# Mutating a minibinder against a DUF6968 protein

The target is a DUF6968 domain-containing protein from Undibacterium.

Target sequence: MQAVIASSSWNAIAKDGDTFSMQLEIGLPYQVQGAEFEEWACPVSLTPLFGRLADIHGSDAVQALALAMGLARNLLQQFLQDGGRLLADDGSELTIDAILPCVADH

Starting binder: NNKMSDDEYLHLKYAVVVKLEAGISPERVAYILQRVFPEEPAKEVIKQMVEAYKEIEDLPEEERRKRLREKAERIVEKNKQ

Modelled complex:
């Protein structure tokens, strides 16, 4: 990823007990060239859980960024639903909201 | 037509889901994502998810979100076979 603007990492345990370090990277949103309408893309990676993720597109830079974080959140939720675990450096369990908070409307 | 991995199906599923839940029109979602995922198996999954969403897009938001995720999961499982 060329222009990383945010990065975070955690210890992870797969459902089979395999332990590994997982890293989320968010890149600088960029305007897609040649699109029919204004279109932006945001690089996102969640390694090694996924190999290559396609950049996430939106109608402007803010939407592309927000959608990229939303994709990462959903992929992490799926990892937990499949029996995985995420740990802080001190071994305490991390929630998805601790990593990528999502504030619901009230 | 190339095989998609389980991880590629999962990635595609949530790429579609996050855009539809954000309120992006099904037509625009299909336009964007079929260019991002140009492979024929991916295009077919995108088409099926967008068409399924049109059946429920008039439902209240909470029910729409639930049904979208159920339909997307079913579509992915069907296409893996």
């Amino acid at each position: 990823m060329q222009a990383v603007i945010a990065s975070s990492s955690w210890n992870a345990i797969a459902k089979d007990g395999d332990t590994f370090s997982m890293q989320l990277e968010i890149g600088l949103p960029y305007q897609v060239q040649g699109a029919e309408f204004e279109e932006w893309a945001c690089p996102v990676s969640l390694t090694p859980l996924f190999g290559r993720l396609a950049d996430i597109h939106g109608s402007d830079a803010v939407q592309a960024l927000a959608l990229a974080m939303g994709l990462a959140r959903n992929l992490l939720q799926q990892f937990l639903q499949d029996g995985g675990r995420l740990l802080a450096d001190d071994g305490s369990e991390l929630t998805i909201d601790a990593i990528l908070p999502c504030v619901a409307d009230h | 037509n190339n095989k998609m991995s389980d991880d590629e199906y999962l990635h595609l599923k949530y790429a579609v889901v996050v855009k539809l839940e954000a309120g992006i029109s099904p037509e625009r979602v299909a336009y964007i994502l079929q260019r991002v995922f140009p492979e024929e198996p991916a295009k077919e999954v995108i088409k099926q998810m967008v068409e399924a969403y049109k059946e429920i897009e008039d439902l209240p938001e909470e029910e729409r979100r639930k049904r979208l995720r159920e339909k997307a999961e079913r579509i992915v499982e069907k296409n893996k076979q």

All structures and outcomes here are computed predictions, not experimental measurements.

## Step 1: arginine 69 to glutamate

Binder Arg69, on helix 4, hydrogen-bonds to target Asn74. In simulations, the glutamate variant binds far less favorably than the starting design, which remains the reference. Glu69 makes no lasting contact, and binder Tyr14 stops packing against target Gln78. The shorter, negative side chain probably cannot replace arginine as a long-reaching hydrogen-bond donor.

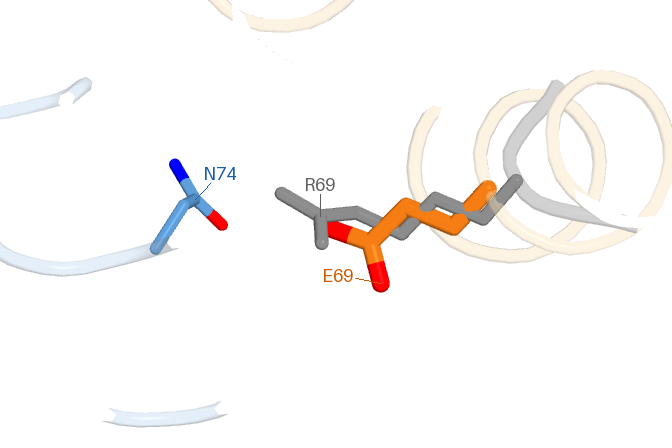
Arginine 69 to glutamate near target Asn74, with the old side chain gray, the new one orange and target residues blue. These views use one predicted model apiece and draw its polar contacts as dashes; the text follows the consensus of the predictions, so the two can differ.

## Step 2: histidine 11 to glutamine

Binder His11, on helix 1, rests against target Leu53, Ala54 and Leu71. Predicted result against the reference: better, so Gln11 is carried forward. It still touches Leu53 and hydrogen-bonds to the target backbone at Arg52 and Ala54, while binder Val18 gains contact with target Gly70. A flexible amide seems suited to this loop's exposed backbone.

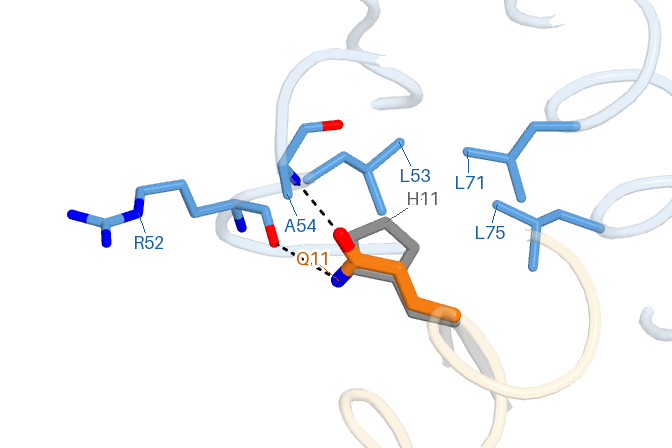
Histidine 11 to glutamine, with target Arg52, Leu53, Ala54, Leu71 and Leu75.

## Step 3: tyrosine 31 to tryptophan

Binder Tyr31, on helix 2, hydrogen-bonds to the backbone of target Glu36. Per the model, binding moves downward, and Tyr31 stays. Tryptophan lacks the hydroxyl and finds no steady partner, so its larger ring may be awkward beside this acidic loop.

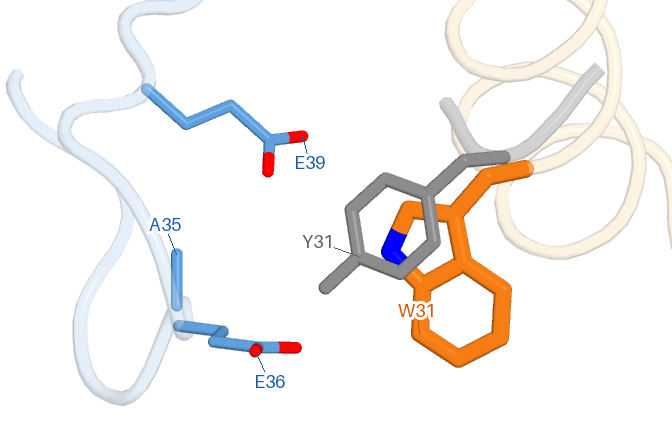
Tyrosine 31 to tryptophan, with target Ala35, Glu36 and Glu39.

## Step 4: leucine 10 to proline

Binder Leu10, on helix 1, nestles against target Phe50, Leu75 and Gln78. Checked in silico, proline looks like a major downgrade and is dropped. The model cannot place this variant on the target with confidence. Proline probably distorts the helix as well as removing a hydrophobic anchor.

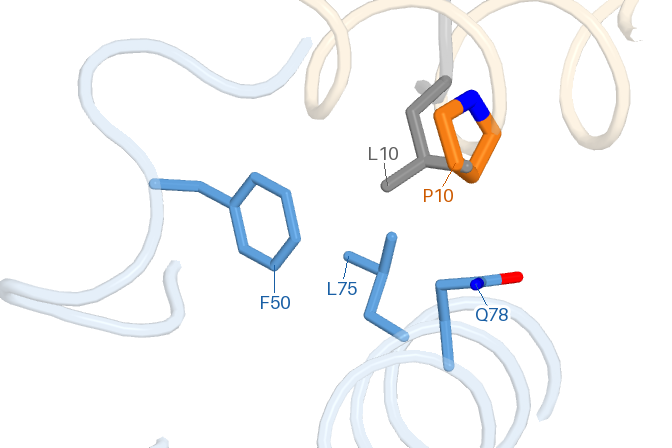
Leucine 10 to proline, with target Phe50, Leu75 and Gln78.

## Step 5: valine 18 to isoleucine

Binder Val18, on helix 1, touches target Leu67 and Gly70. The binder bearing isoleucine is predicted to engage the target more tightly, and becomes the reference. Ile18 keeps those contacts and also reaches target Leu71. Its extra carbon likely fills space against the hydrophobic face of the target helix.

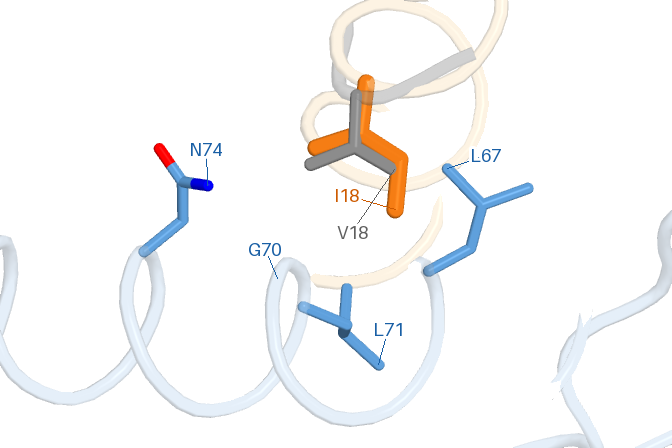
Valine 18 to isoleucine, with target Leu67, Gly70, Leu71 and Asn74.

## Step 6: tyrosine 31 to glycine

Binder Tyr31 bonds to the backbone of target Glu36. Once glycine is in the sequence, expected affinity is about unchanged, and the reference stands. Position 31 loses its contact, while binder Ile32 picks up target Glu39. The tyrosine bond appears dispensable, suggesting that tryptophan's cost comes from bulk.

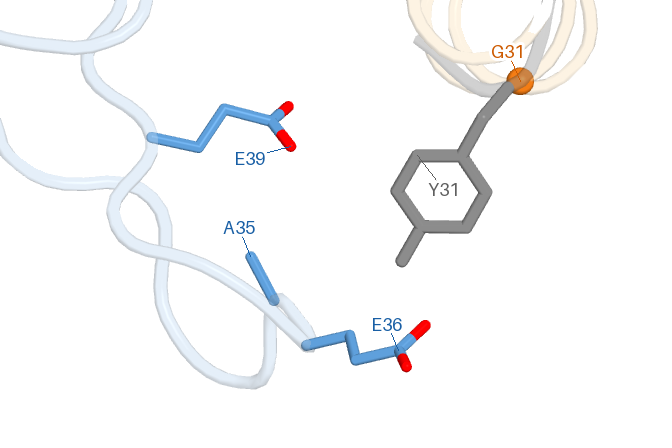
Tyrosine 31 to glycine, with target Ala35, Glu36 and Glu39.

## Step 7: glutamine 11 to tyrosine

Binder Gln11 bonds to the backbone of target Arg52 and Ala54 and touches Leu53. In simulations, the tyrosine variant binds about as favorably as the reference, so Gln11 stays.

Tyr11 lies against target Leu53, Ala54 and Leu71 and hydrogen-bonds to the backbone of Ala54 and Asp55. Binder Lys13 and Tyr14 gain contacts with target Gln78, and binder Lys19 with target Leu67, but binder Leu10 loses target Leu75. Tyrosine may hold level because it too bonds to the loop backbone.

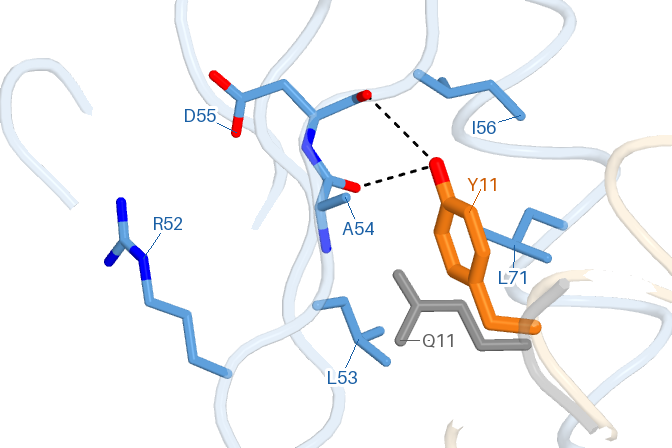
Glutamine 11 to tyrosine, with target Arg52 through Ile56 and Leu71.

## Step 8: arginine 35 to histidine

Binder Arg35, on helix 2, forms a salt bridge with target Glu39. Predicted result against the reference: worse, so Arg35 stays. Histidine holds no steady contact, and binder Phe37 loses target Ala54. Shorter and mostly neutral, histidine is probably a poor partner for the glutamate.

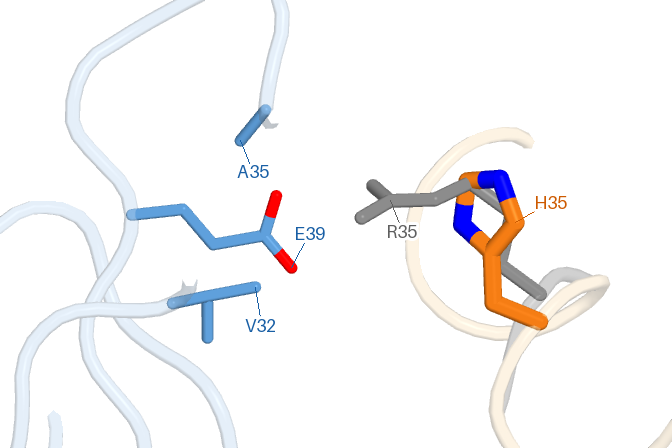
Arginine 35 to histidine, with target Val32, Ala35 and Glu39.

## Step 9: glutamine 11 to histidine

This mutation restores the starting residue, now alongside Ile18, in place of the binder glutamine that bonds to the backbone of target Arg52 and Ala54. Per the model, binding moves sharply downward, and Gln11 stays. His11 touches target Leu53, Ala54 and Leu71 without bonding to the backbone, and binder Phe37 loses Ala54. Tyrosine covers the same residues, so the missing hydrogen bonds are the likely difference.

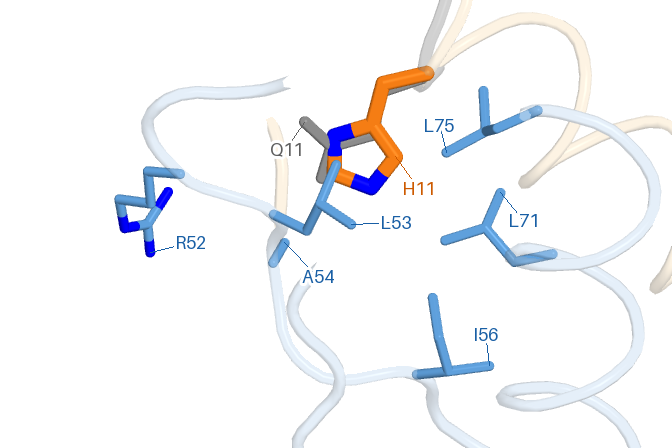
Glutamine 11 to histidine, with target Arg52, Leu53, Ala54, Ile56, Leu71 and Leu75.

## Step 10: lysine 19 to valine

Binder Lys19, on helix 1, hydrogen-bonds to the backbone of target His57. Checked in silico, valine looks like a large downgrade and is not kept. It only grazes target Ile56 and Leu67, though binder Tyr14 gains packing with target Gln78. Losing both reach and a hydrogen-bond donor is the probable cost.

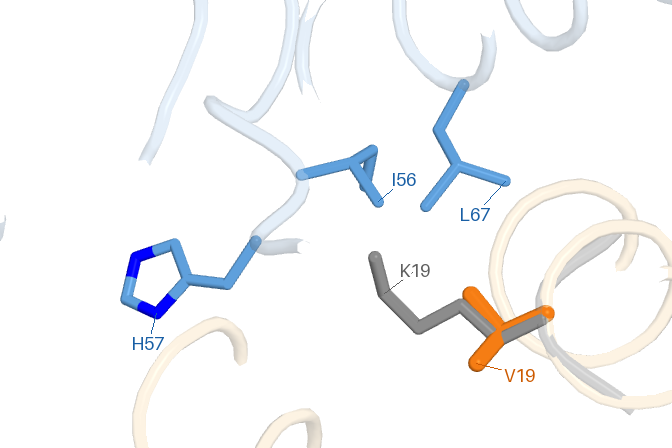
Lysine 19 to valine, with target Ile56, His57 and Leu67.

## Step 11: tyrosine 31 to lysine

Binder Tyr31 offers its hydrogen bond to the backbone of target Glu36. The binder bearing lysine is predicted to hold the target about as tightly as the reference, which stands. Lys31 forms a salt bridge with Glu36, and binder Ile32 touches target Glu39. With glycine also level, contacts from position 31 seem to add little.

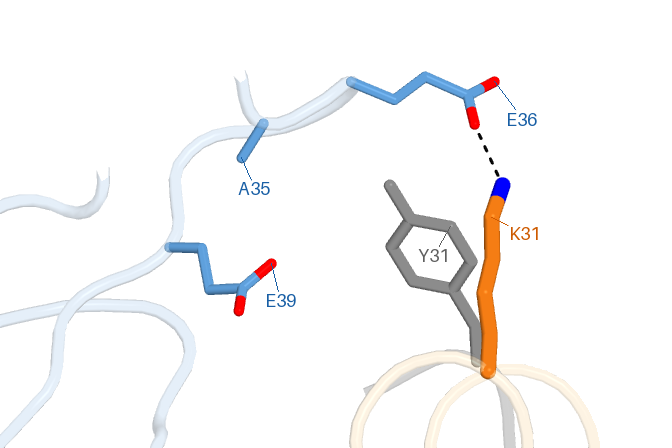
Tyrosine 31 to lysine, with target Ala35, Glu36 and Glu39.

## Step 12: valine 36 to serine

Binder Val36, on helix 2, sits against target His57. With serine in the sequence, expected affinity is much lower, so Val36 stays. Ser36 merely brushes target Ala54, Asp55 and His57. The small polar side chain probably leaves a gap where valine supplies nonpolar surface.

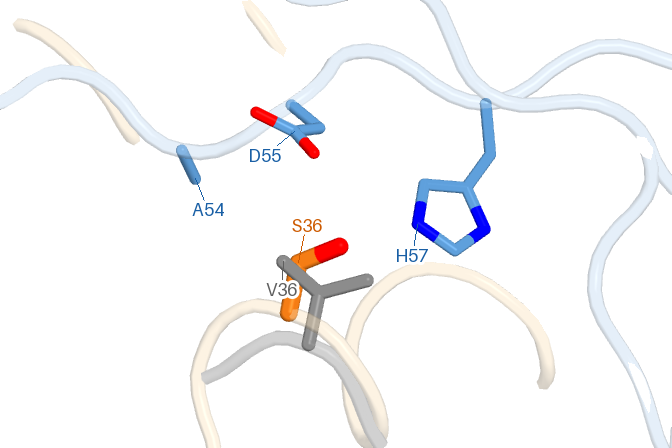
Valine 36 to serine, with target Ala54, Asp55 and His57.

## Step 13: aspartate 7 to glutamate

Binder Asp7, on helix 1, leans on target Phe50. In simulations, the glutamate variant binds about as favorably as the reference, and Asp7 stays. Glu7 keeps Phe50 and adds a hydrogen bond to the backbone of target Gly51. Ordering a longer side chain may offset that gain.

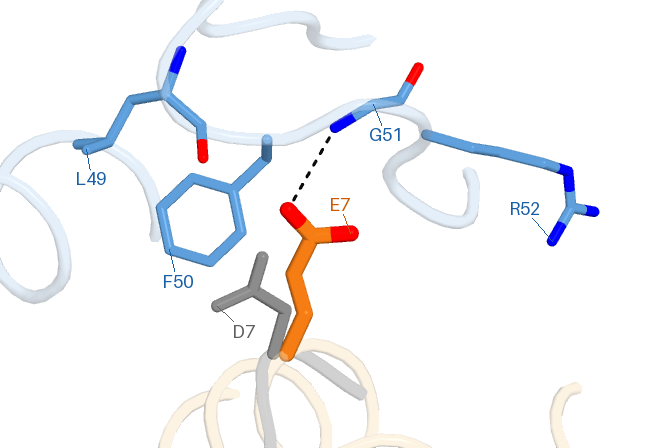
Aspartate 7 to glutamate, with target Leu49, Phe50, Gly51 and Arg52.

## Step 14: lysine 19 to histidine

Binder Lys19 bonds to the backbone of target His57. Predicted result against the reference: better, so His19 is carried forward. It preserves the hydrogen bond and adds packing against target Leu67. The compact ring appears to serve both the polar backbone and the neighboring hydrophobic surface.

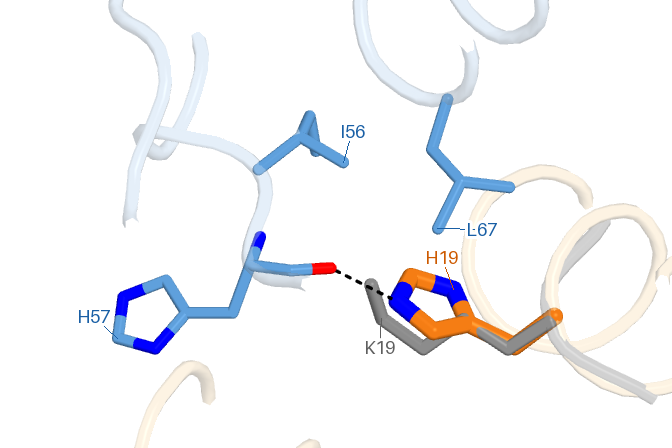
Lysine 19 to histidine, with target Ile56, His57 and Leu67.

## Step 15: histidine 19 to leucine

Binder His19 bonds to the backbone of target His57 and touches target Leu67. Per the model, binding moves steeply downward, and His19 stays. Leucine retains Leu67 but cannot make the hydrogen bond. Binder Tyr31 gains packing with target Glu36, while binder Ile24 loses target Gln63. As with valine, a purely nonpolar side chain seems insufficient.

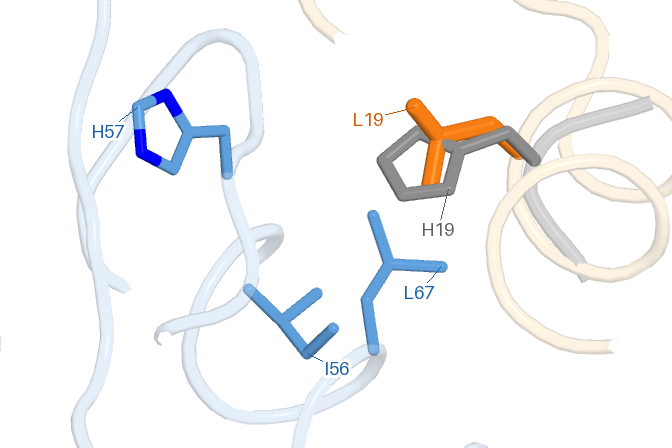
Histidine 19 to leucine, with target Ile56, His57 and Leu67.

## Step 16: isoleucine 32 to valine

Binder Ile32, on helix 2, rests against target His57. Checked in silico, valine looks like a wash, and Ile32 stays. Val32 keeps the same contact, so isoleucine's extra carbon probably contributes little.

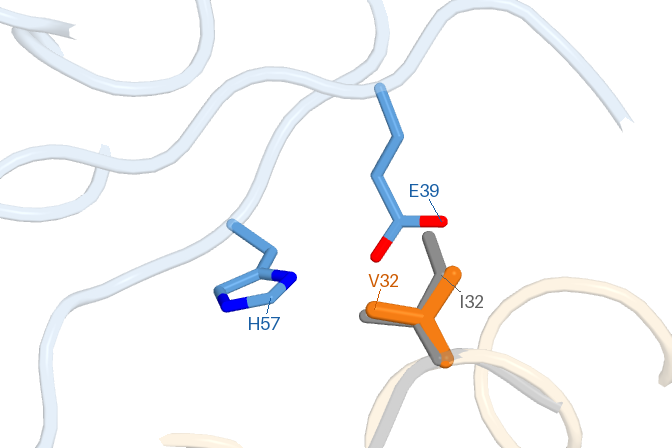
Isoleucine 32 to valine, with target Glu39 and His57.

## Step 17: histidine 19 to tryptophan

Binder His19 pairs a bond to the backbone of target His57 with packing against target Leu67. The binder bearing tryptophan is predicted to engage the target far less tightly, so His19 stays.

Trp19 keeps the hydrogen bond and touches target His57, Gly58 and Leu67. Binder Arg28 gains a bond to target Ser59, and binder Ile32 reaches target Glu39. These contacts do not explain the drop, though the larger ring may strain the fit.

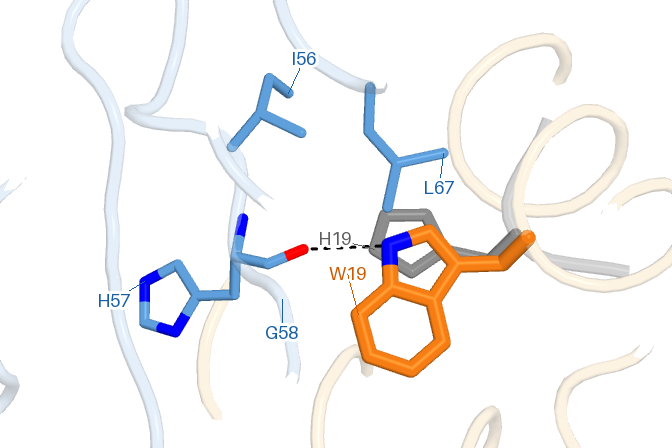
Histidine 19 to tryptophan, with target Ile56, His57, Gly58 and Leu67.

## The final design

The best design overall comes from step 14 and carries Gln11, Ile18 and His19. It is predicted to bind far better than the start, with a confidently modelled interface.

Final binder: NNKMSDDEYLQLKYAVVIHLEAGISPERVAYILQRVFPEEPAKEVIKQMVEAYKEIEDLPEEERRKRLREKAERIVEKNKQ

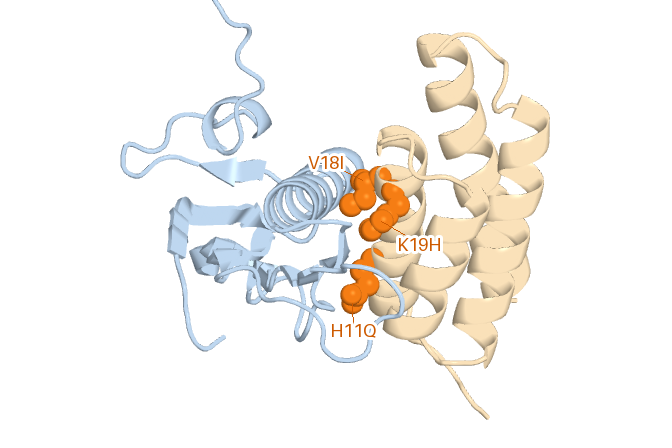
The final complex, with the target pale blue, the binder pale orange and side chains that differ from the start as orange spheres.

## What this target wants

On binder helix 1, the predictions favor hydrophobic side chains against the target helix: leucine at 10, by target Phe50 and Leu75, and isoleucine at 18, by target Leu67, Gly70 and Leu71. Binder Tyr14 also contacts that helix at Asn74 and Gln78, but is untested.

They also favor side chains that hydrogen-bond to the target backbone. Glutamine or tyrosine at binder position 11 serves the loop around target Ala54. Histidine at binder position 19 bonds to target His57 while fitting against Leu67.

Elsewhere on the binder, the model prefers arginine at 35 for target Glu39, arginine at 69 for target Asn74, and valine at 36 against target His57. Position 7 accepts either acidic residue, 32 accepts isoleucine or valine, and 31 accepts tyrosine, glycine or lysine.

The predictions argue against proline at 10, histidine at 11 or 35, valine or leucine at 19, serine at 36, glutamate at 69, and tryptophan at 19 or 31. Added contacts alone do not guarantee better predicted binding.